The target is a 4Fe-4S Mo/W bis-MGD-type domain-containing protein from Bacillota, possibly a single domain of it. Its binding site spans strands, loops and helices, mixing hydrophobic side chains with charged ones and exposed backbone.

Target sequence: MKKEIICIVCPIGCRILAEGTKEEITSIEGFTCGRGKEYGTQEFLHPVRILTSTVKVDGEDRLVPVRSDRPIPKELLMDCMAEIRKTVVKAPVNTYDVIIPDVCGCGANIVATGCV

The starting design is a 93-residue minibinder that meets the target mainly through helices 1 and 4.

Starting sequence: SNYSNMSDEKLDRFHKVEAVFTENLVEILQEVRAGKSKEEVLREVFKDVGKEIGEKLLDKMIKLLERVLDEGEGKVARAHALSNARLMAFFAQ

Modelled complex:
Amino acid sequence: MKKEIICIVCPIGCRILAEGTKEEITSIEGFTCGRGKEYGTQEFLHPVRILTSTVKVDGEDRLVPVRSDRPIPKELLMDCMAEIRKTVVKAPVNTYDVIIPDVCGCGANIVATGCV
Amino acid sequence: SNYSNMSDEKLDRFHKVEAVFTENLVEILQEVRAGKSKEEVLREVFKDVGKEIGEKLLDKMIKLLERVLDEGEGKVARAHALSNARLMAFFAQ
């Protein structure tokens, strides 16, 4: 399989062409630096996404900002968002409290980034 | 935290837009980095949302998100955090 990946590590925007299988890259070209090569490799084999969102506070018209404490596999992103949307927390919440441990079984926690 | 004052309908709109933006942010940044207009990329991503919220509100939202992308400086986490806060305020009004 082949993919064209536009590098977003820096403003250059290298067009990376990667070929291979789900398990290994057989060819990767177009990067101009080591970070671009790493980005293209990760995006081809195991794309990950940063997640930020909010959760409701029980009995109140307030939301608490949350994020994943590590990147989440892209294929699980929407499932993780759905779990966050269903979650209601009780005050008090402190910054960095774990709101949802091991969300969707991916090894990332959803943690508070604000307090209530 | 000042995330109060949203009706259920406004909160639902915020969450739908947040999900669309989150799902597409890396691809948006890739397209913009490749030379496409921020406005064109965002309008394509949010075209179905535009049918639900109307053209006037969509136009304002797109302009807000263009600034989010500018201020995010190509960084996914920064753009996402900025968008979350600003979209929440946008739909709370």

All structures and binding changes here are computed predictions, not measurements. Each trial is compared with the baseline, the best design up to that point.

## Trial 1: R33L

With R33L, the binder is predicted to bind as before. Its Arg33, in helix 1, packs against the target's Ile6, Ile8, Pro11 and Gly13 and hydrogen-bonds to the backbone of Ile8 and Cys10. Leucine keeps only the packing on Ile8 and Gly13, suggesting that those bonds are dispensable here. The baseline stands.

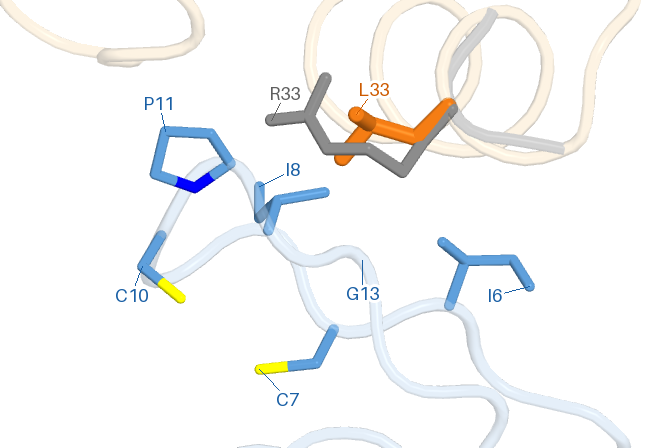
R33L near target Ile6, Ile8 and Gly13, with the old side chain gray, the new one orange and target residues blue. Each close-up shows one of several predicted models, with close polar atoms joined by dashes; only those that persist from model to model count as bonds in the text.

## Trial 2: E18A

The E18A variant is a predicted equal of the baseline and is not kept. The binder's Glu18, in helix 1, hydrogen-bonds to target Ser53 and lies against Met81. Alanine reaches neither, so these contacts apparently contribute little.

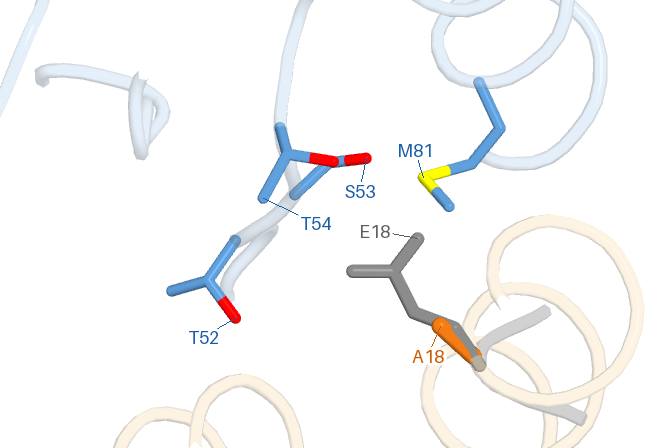
E18A with target Ser53 and Met81.

## Trial 3: S1M+H15S+E27W

Predicted binding by S1M+H15S+E27W falls far below the baseline's. Originally, binder Ser1 bonds to the target's Leu63 backbone, His15 rests on target Arg85, and Glu27 forms salt bridges with target Arg49 and Lys74. The variant cannot be placed reliably and is dropped. Losing the salt bridges may matter, but no substitution is isolated.

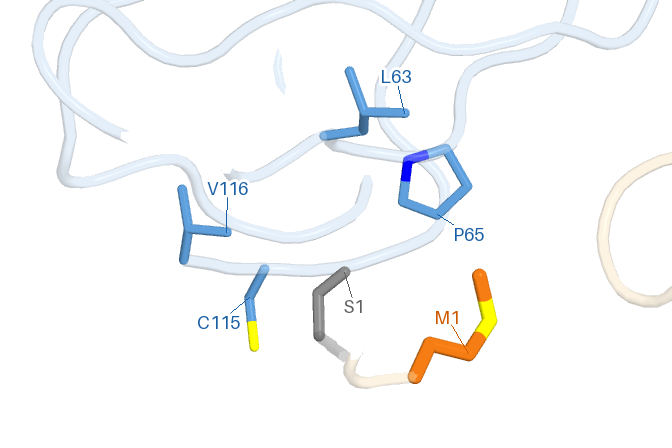
S1M overlaid on the baseline pose, near target Leu63 and Pro65.

## Trial 4: K16Y+E18R+E23P+A81G

K16Y+E18R+E23P+A81G shifts predicted binding sharply downward, leaving no dependable pose. Binder Lys16 and Ala81 had little or no target contact, while Glu18 met target Ser53 and Glu23 lay on target Met78. Proline and glycine can destabilize helices, and arginine reverses a charge, so several causes are plausible. None of the four is retained.

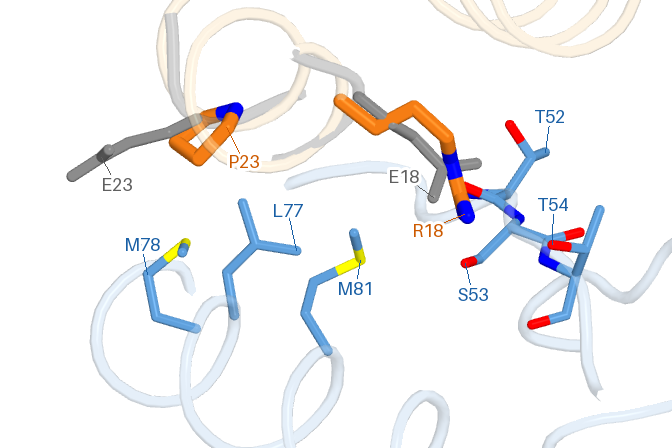
E18R and E23P overlaid on the baseline pose, near target Ser53, Met78 and Met81.

## Trial 5: H80I+M88Q

For H80I+M88Q, the computed comparison with the baseline is about even. In binder helix 4, Ile80 keeps histidine's contact with target Thr52 and adds Ile50, while Gln88 lies on target Leu63 as methionine did. Both positions seem tolerant, although opposing effects could cancel. The baseline is unchanged.

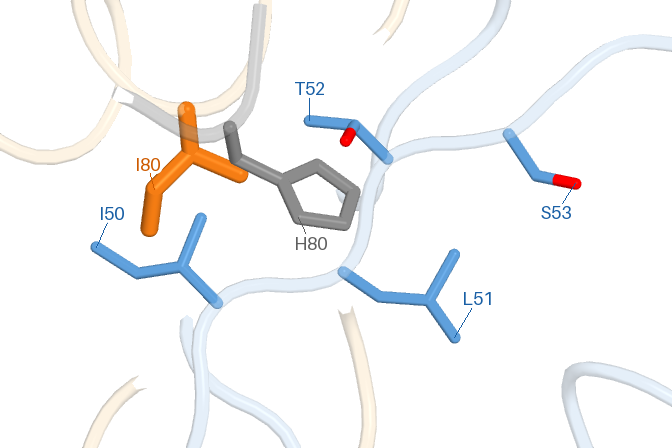
H80I with target Ile50 and Thr52.

## Trial 6: S83K

The prediction for S83K is improved binding. The binder's Ser83, in helix 4, has no lasting target contact, whereas lysine hydrogen-bonds to both the backbone and side chain of target Thr52. Its length probably brings a donor within reach of this strand. S83K enters the baseline.

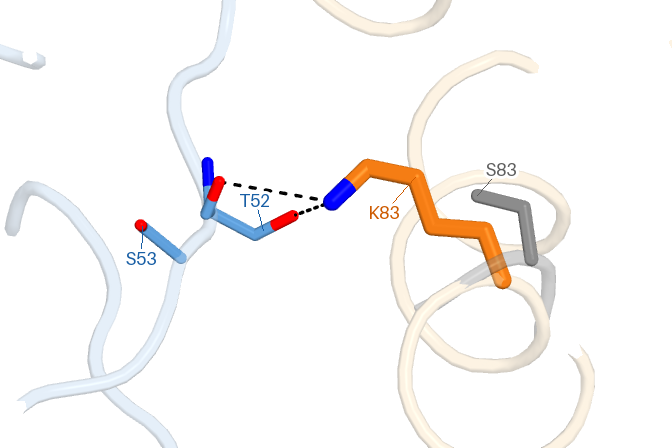
S83K with target Thr52 and Ser53.

## Trial 7: L11Y+T22D

Carrying L11Y+T22D, the binder is expected to bind more readily. In helix 1, Leu11 only grazes target Lys56 and Leu63; tyrosine packs against both and Arg85, and bonds to the Thr54 backbone. Binder Asp22 exchanges threonine's packing on target Leu77 for hydrogen bonds to Thr52. Either could help by engaging the strand's polar groups, and both are carried forward.

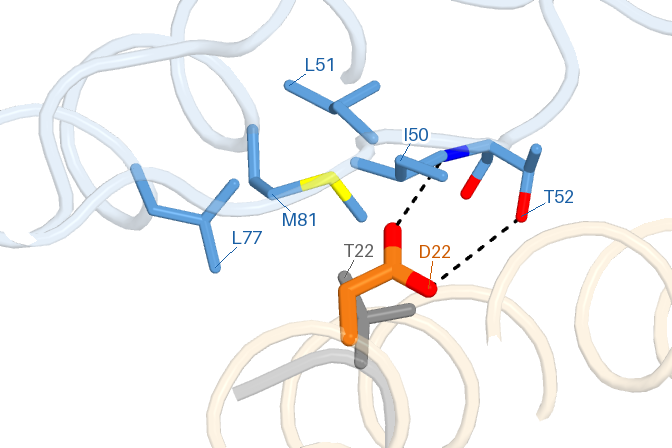
T22D with target Thr52 and Leu77.

## Trial 8: A19S+A77L+K83A

The A19S+A77L+K83A variant is predicted to be a much weaker binder and is discarded. Binder Ser19 keeps alanine's contact with target Met81 but loses Met78, and binder Leu77 packs more fully on target Ile50. Binder Ala83 cannot bond to target Thr52, a likely cost given trial 6, though the other substitutions may contribute.

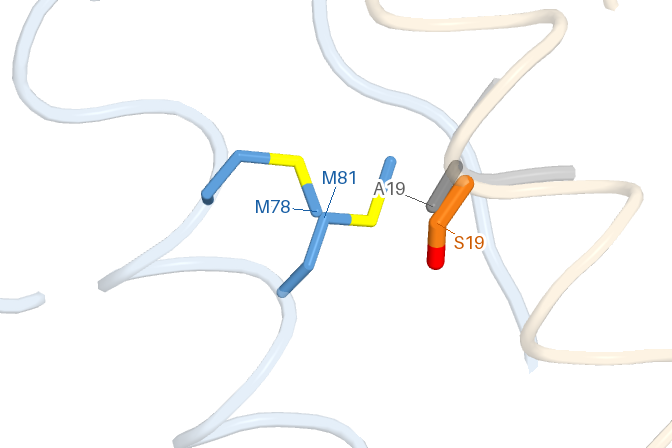
A19S with target Met78 and Met81.

## Trial 9: L29Q

Modelled binding by L29Q trails the baseline's. Both side chains at this helix 1 position touch target Ile8, but a polar amide is presumably a poorer partner for isoleucine. Binder His80 also loses a hydrogen bond to the target's Ile50 backbone. Leucine stays.

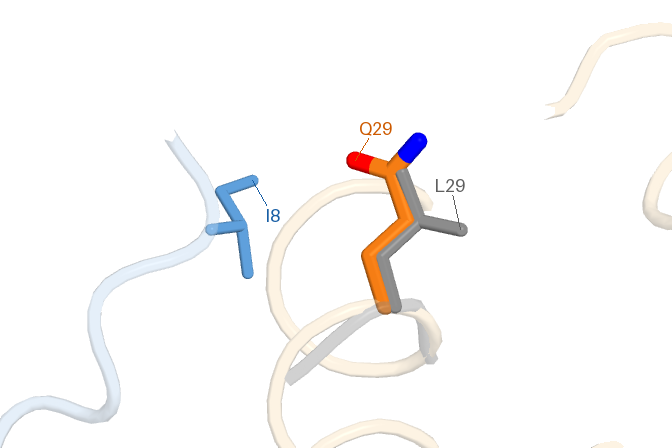
L29Q with target Ile8.

## Trial 10: S4K+V26P+A81D

S4K+V26P+A81D shifts predicted binding favorably. In helix 1, Pro26 retains valine's contact with target Arg49 but gives up Ile8, and binder Glu23 gains a backbone hydrogen bond to Arg49. Neither binder Lys4 nor Asp81 holds a steady target contact. A local adjustment of the helix is possible, but the contacts do not establish the cause. All three join the baseline.

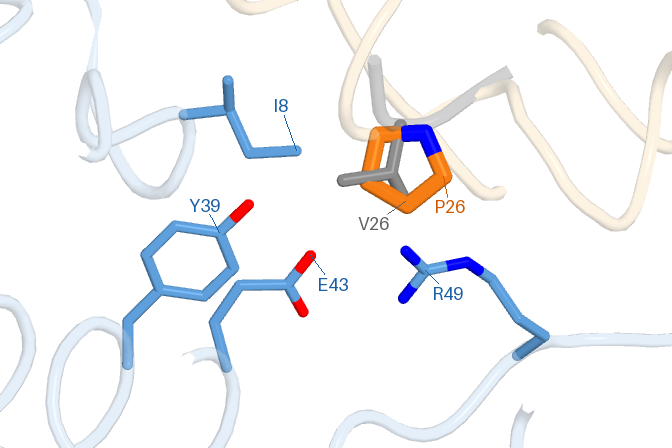
V26P with target Ile8 and Arg49.

## Trial 11: M6Q+K83L+M88Q+F91T

M6Q+K83L+M88Q+F91T scores far worse than the baseline in predicted binding and is set aside. Binder Leu83 cannot make lysine's bonds to target Thr52, and Gln88 keeps target Pro65 but loses Thr54 and Leu63. Binder Thr91 still touches that leucine, while position 6 remains out of contact. The lysine is again a suspect, without being isolated.

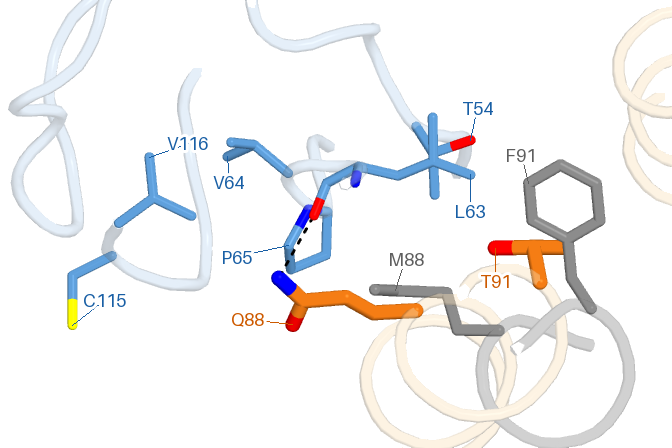
M88Q and F91T with target Thr54, Leu63 and Pro65.

## Trial 12: D70A

The prediction for D70A is severely impaired binding. Neither side chain at this helix 3 position has a stable target contact, so direct interactions do not explain the result. Distant contacts rearrange, including the loss of binder Phe91 from target Leu63, hinting at an effect through the binder's fold. Aspartate is kept.

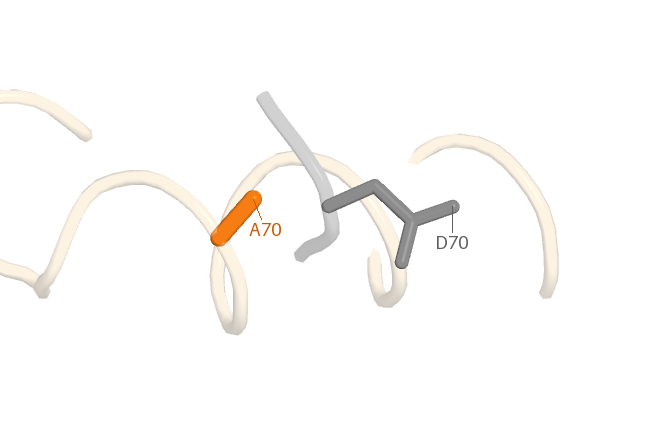
D70A, with the baseline binder overlaid on the new pose and no target residue close enough to draw.

## Trial 13: H15M

With H15M, the binder is expected to bind about as well as before. Its His15, in helix 1, packs on target Met81 and Arg85 and bonds to the Met81 backbone. Methionine trades that bond for added packing on target Ile84, apparently an even exchange. The baseline keeps histidine.

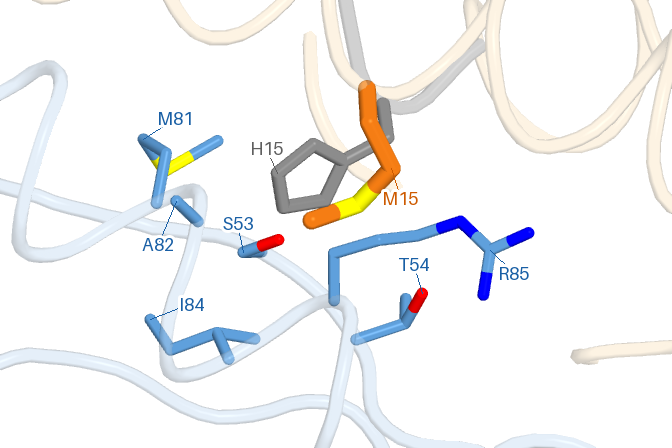
H15M with target Met81, Ile84 and Arg85.

## Trial 14: Y11D+H15M+L29M

The Y11D+H15M+L29M variant is a far weaker binder in prediction, with no trustworthy pose, and is rejected. H15M alone was neutral, which points toward the other two substitutions or their combination. Aspartate lacks the ring that binder Tyr11 lays against target Lys56, Leu63 and Arg85, and binder Met29 may fit target Ile8 differently from leucine.

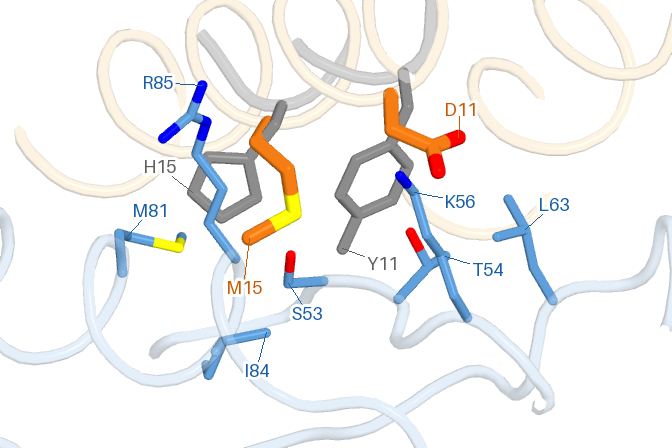
Y11D and H15M overlaid on the baseline pose, near target Lys56, Leu63, Met81 and Arg85.

## Trial 15: S1V+M6L+A19P+R33P

Computed binding by S1V+M6L+A19P+R33P lags far behind the baseline's, and the pose moves. Binder Val1 and Leu6 gain contacts with target Leu63, and Pro19 still meets target Met78 and Met81. Binder Pro33, however, loses all of arginine's contacts with the target around Ile8. Two further prolines may distort helix 1, although Pro26 shows that proline is sometimes accommodated. The set is dropped.

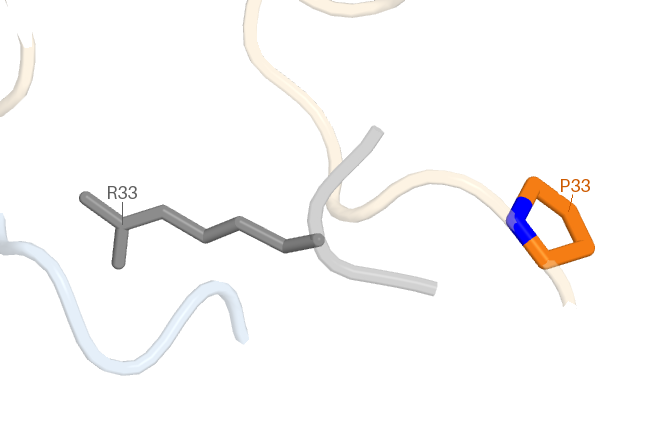
R33P, with the baseline binder overlaid on the new pose and no target residue near enough to draw.

## Trial 16: K83R

K83R shifts predicted binding unfavorably. Binder Arg83 preserves the hydrogen bonds to target Thr52 and adds packing there, but neighboring Asn84 loses its bond to the target's Ser53 backbone. The bulkier guanidinium group may disturb the local fit, so positive charge alone seems insufficient. Lysine remains.

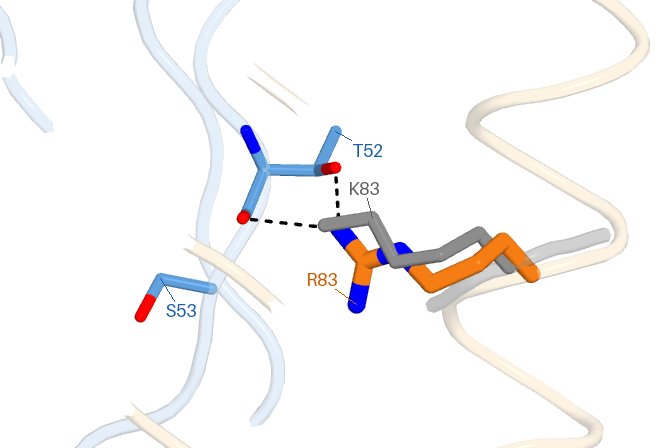
K83R with target Thr52 and Ser53.

## Trial 17: D8Q+E18L+E23D+K83S

D8Q+E18L+E23D+K83S compares very poorly with the baseline in predicted binding, and the pose changes. Binder Gln8 loses a salt bridge to target Lys56, Leu18 trades target Ser53 for Thr52, and Ser83 gives up lysine's hydrogen bonds. Binder Asp23 gains a salt bridge to target Lys74 but leaves Met78. The lost polar contacts plausibly outweigh that gain, and nothing is carried forward.

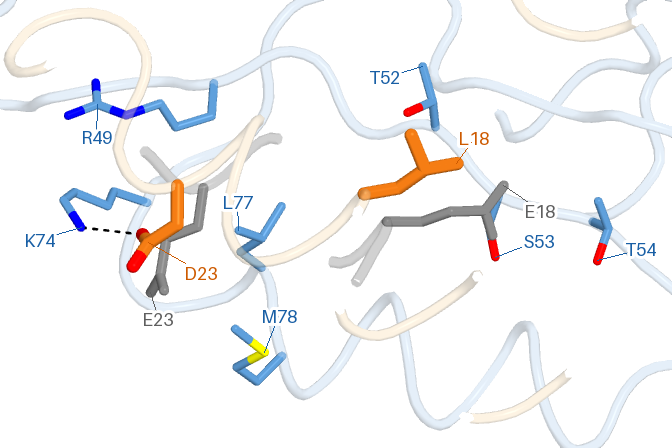
E18L and E23D with target Thr52, Ser53, Lys74 and Met78.

## Trial 18: H15M+E18S+A19L+M88H

The prediction for H15M+E18S+A19L+M88H is improved binding. Binder Leu19 extends alanine's contacts with target Met78 and Met81 to Leu77, while Met15 adds target Ile84. Binder Ser18 and His88 touch the target only lightly, and Tyr3 settles against target Thr54 and Leu63. Fuller coverage of the hydrophobic target helix is a plausible explanation, but H15M alone was neutral and leucine is not tested separately. All four are adopted.

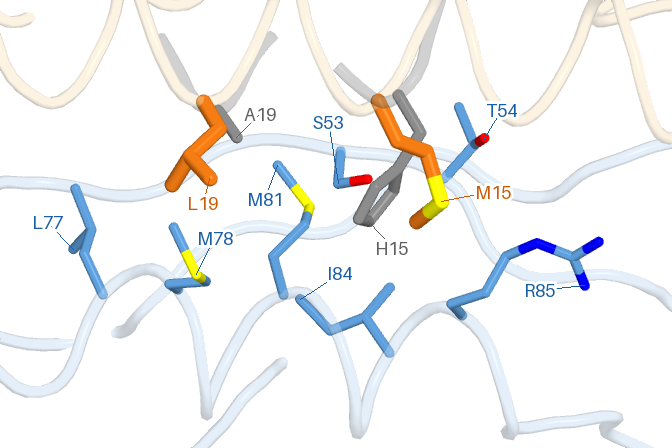
H15M and A19L with target Leu77, Met78, Met81 and Ile84.

## The final design

The best design combines S4K+L11Y+H15M+E18S+A19L+T22D+V26P+A81D+S83K+M88H. It is predicted to bind far better than the starting design, with a confidently modelled interface.

Final sequence: SNYKNMSDEKYDRFMKVSLVFDENLPEILQEVRAGKSKEEVLREVFKDVGKEIGEKLLDKMIKLLERVLDEGEGKVARAHDLKNARLHAFFAQ

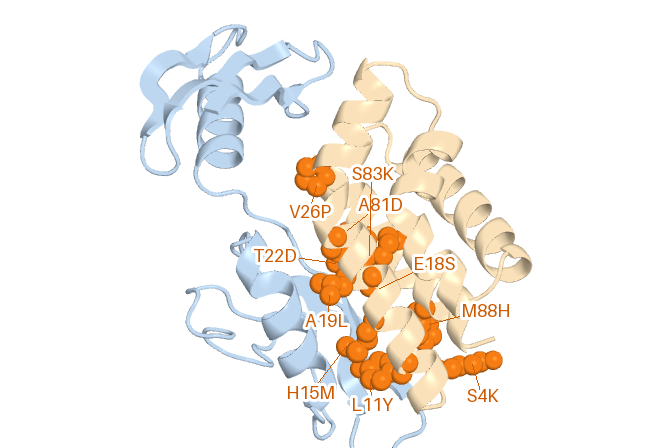
The final complex, with the target pale blue, the binder pale orange and side chains that differ from the start as orange spheres.

## What the target wants

The predictions favor hydrogen bonds to the target strand from Thr52 to Thr54. The clearest case is lysine at binder position 83, which does better than serine or arginine. Binder Tyr11 and Asp22, favored as a pair, engage the same strand, as does Asn84.

The favored design also covers hydrophobic patches with nonpolar side chains: binder Leu29 on target Ile8, Met15 and Leu19 on the helix from Leu77 to Ile84, and Tyr3 on Leu63 and Pro65. Acidic binder residues meet the target's basic ones, with Asp8 and Asp12 at Lys56 and Arg85, and Glu27 at Arg49 and Lys74, though none is tested alone. Binder positions 15, 18 and 33 each tolerate a substitution that removes hydrogen bonds.

The predictions argue against replacing binder Lys83, putting glutamine at position 29, or changing Asp70 to alanine despite its lack of target contact. Aspartate at binder position 11 and prolines at 19, 23 or 33 also warrant caution, although they appear only within unfavorable combinations.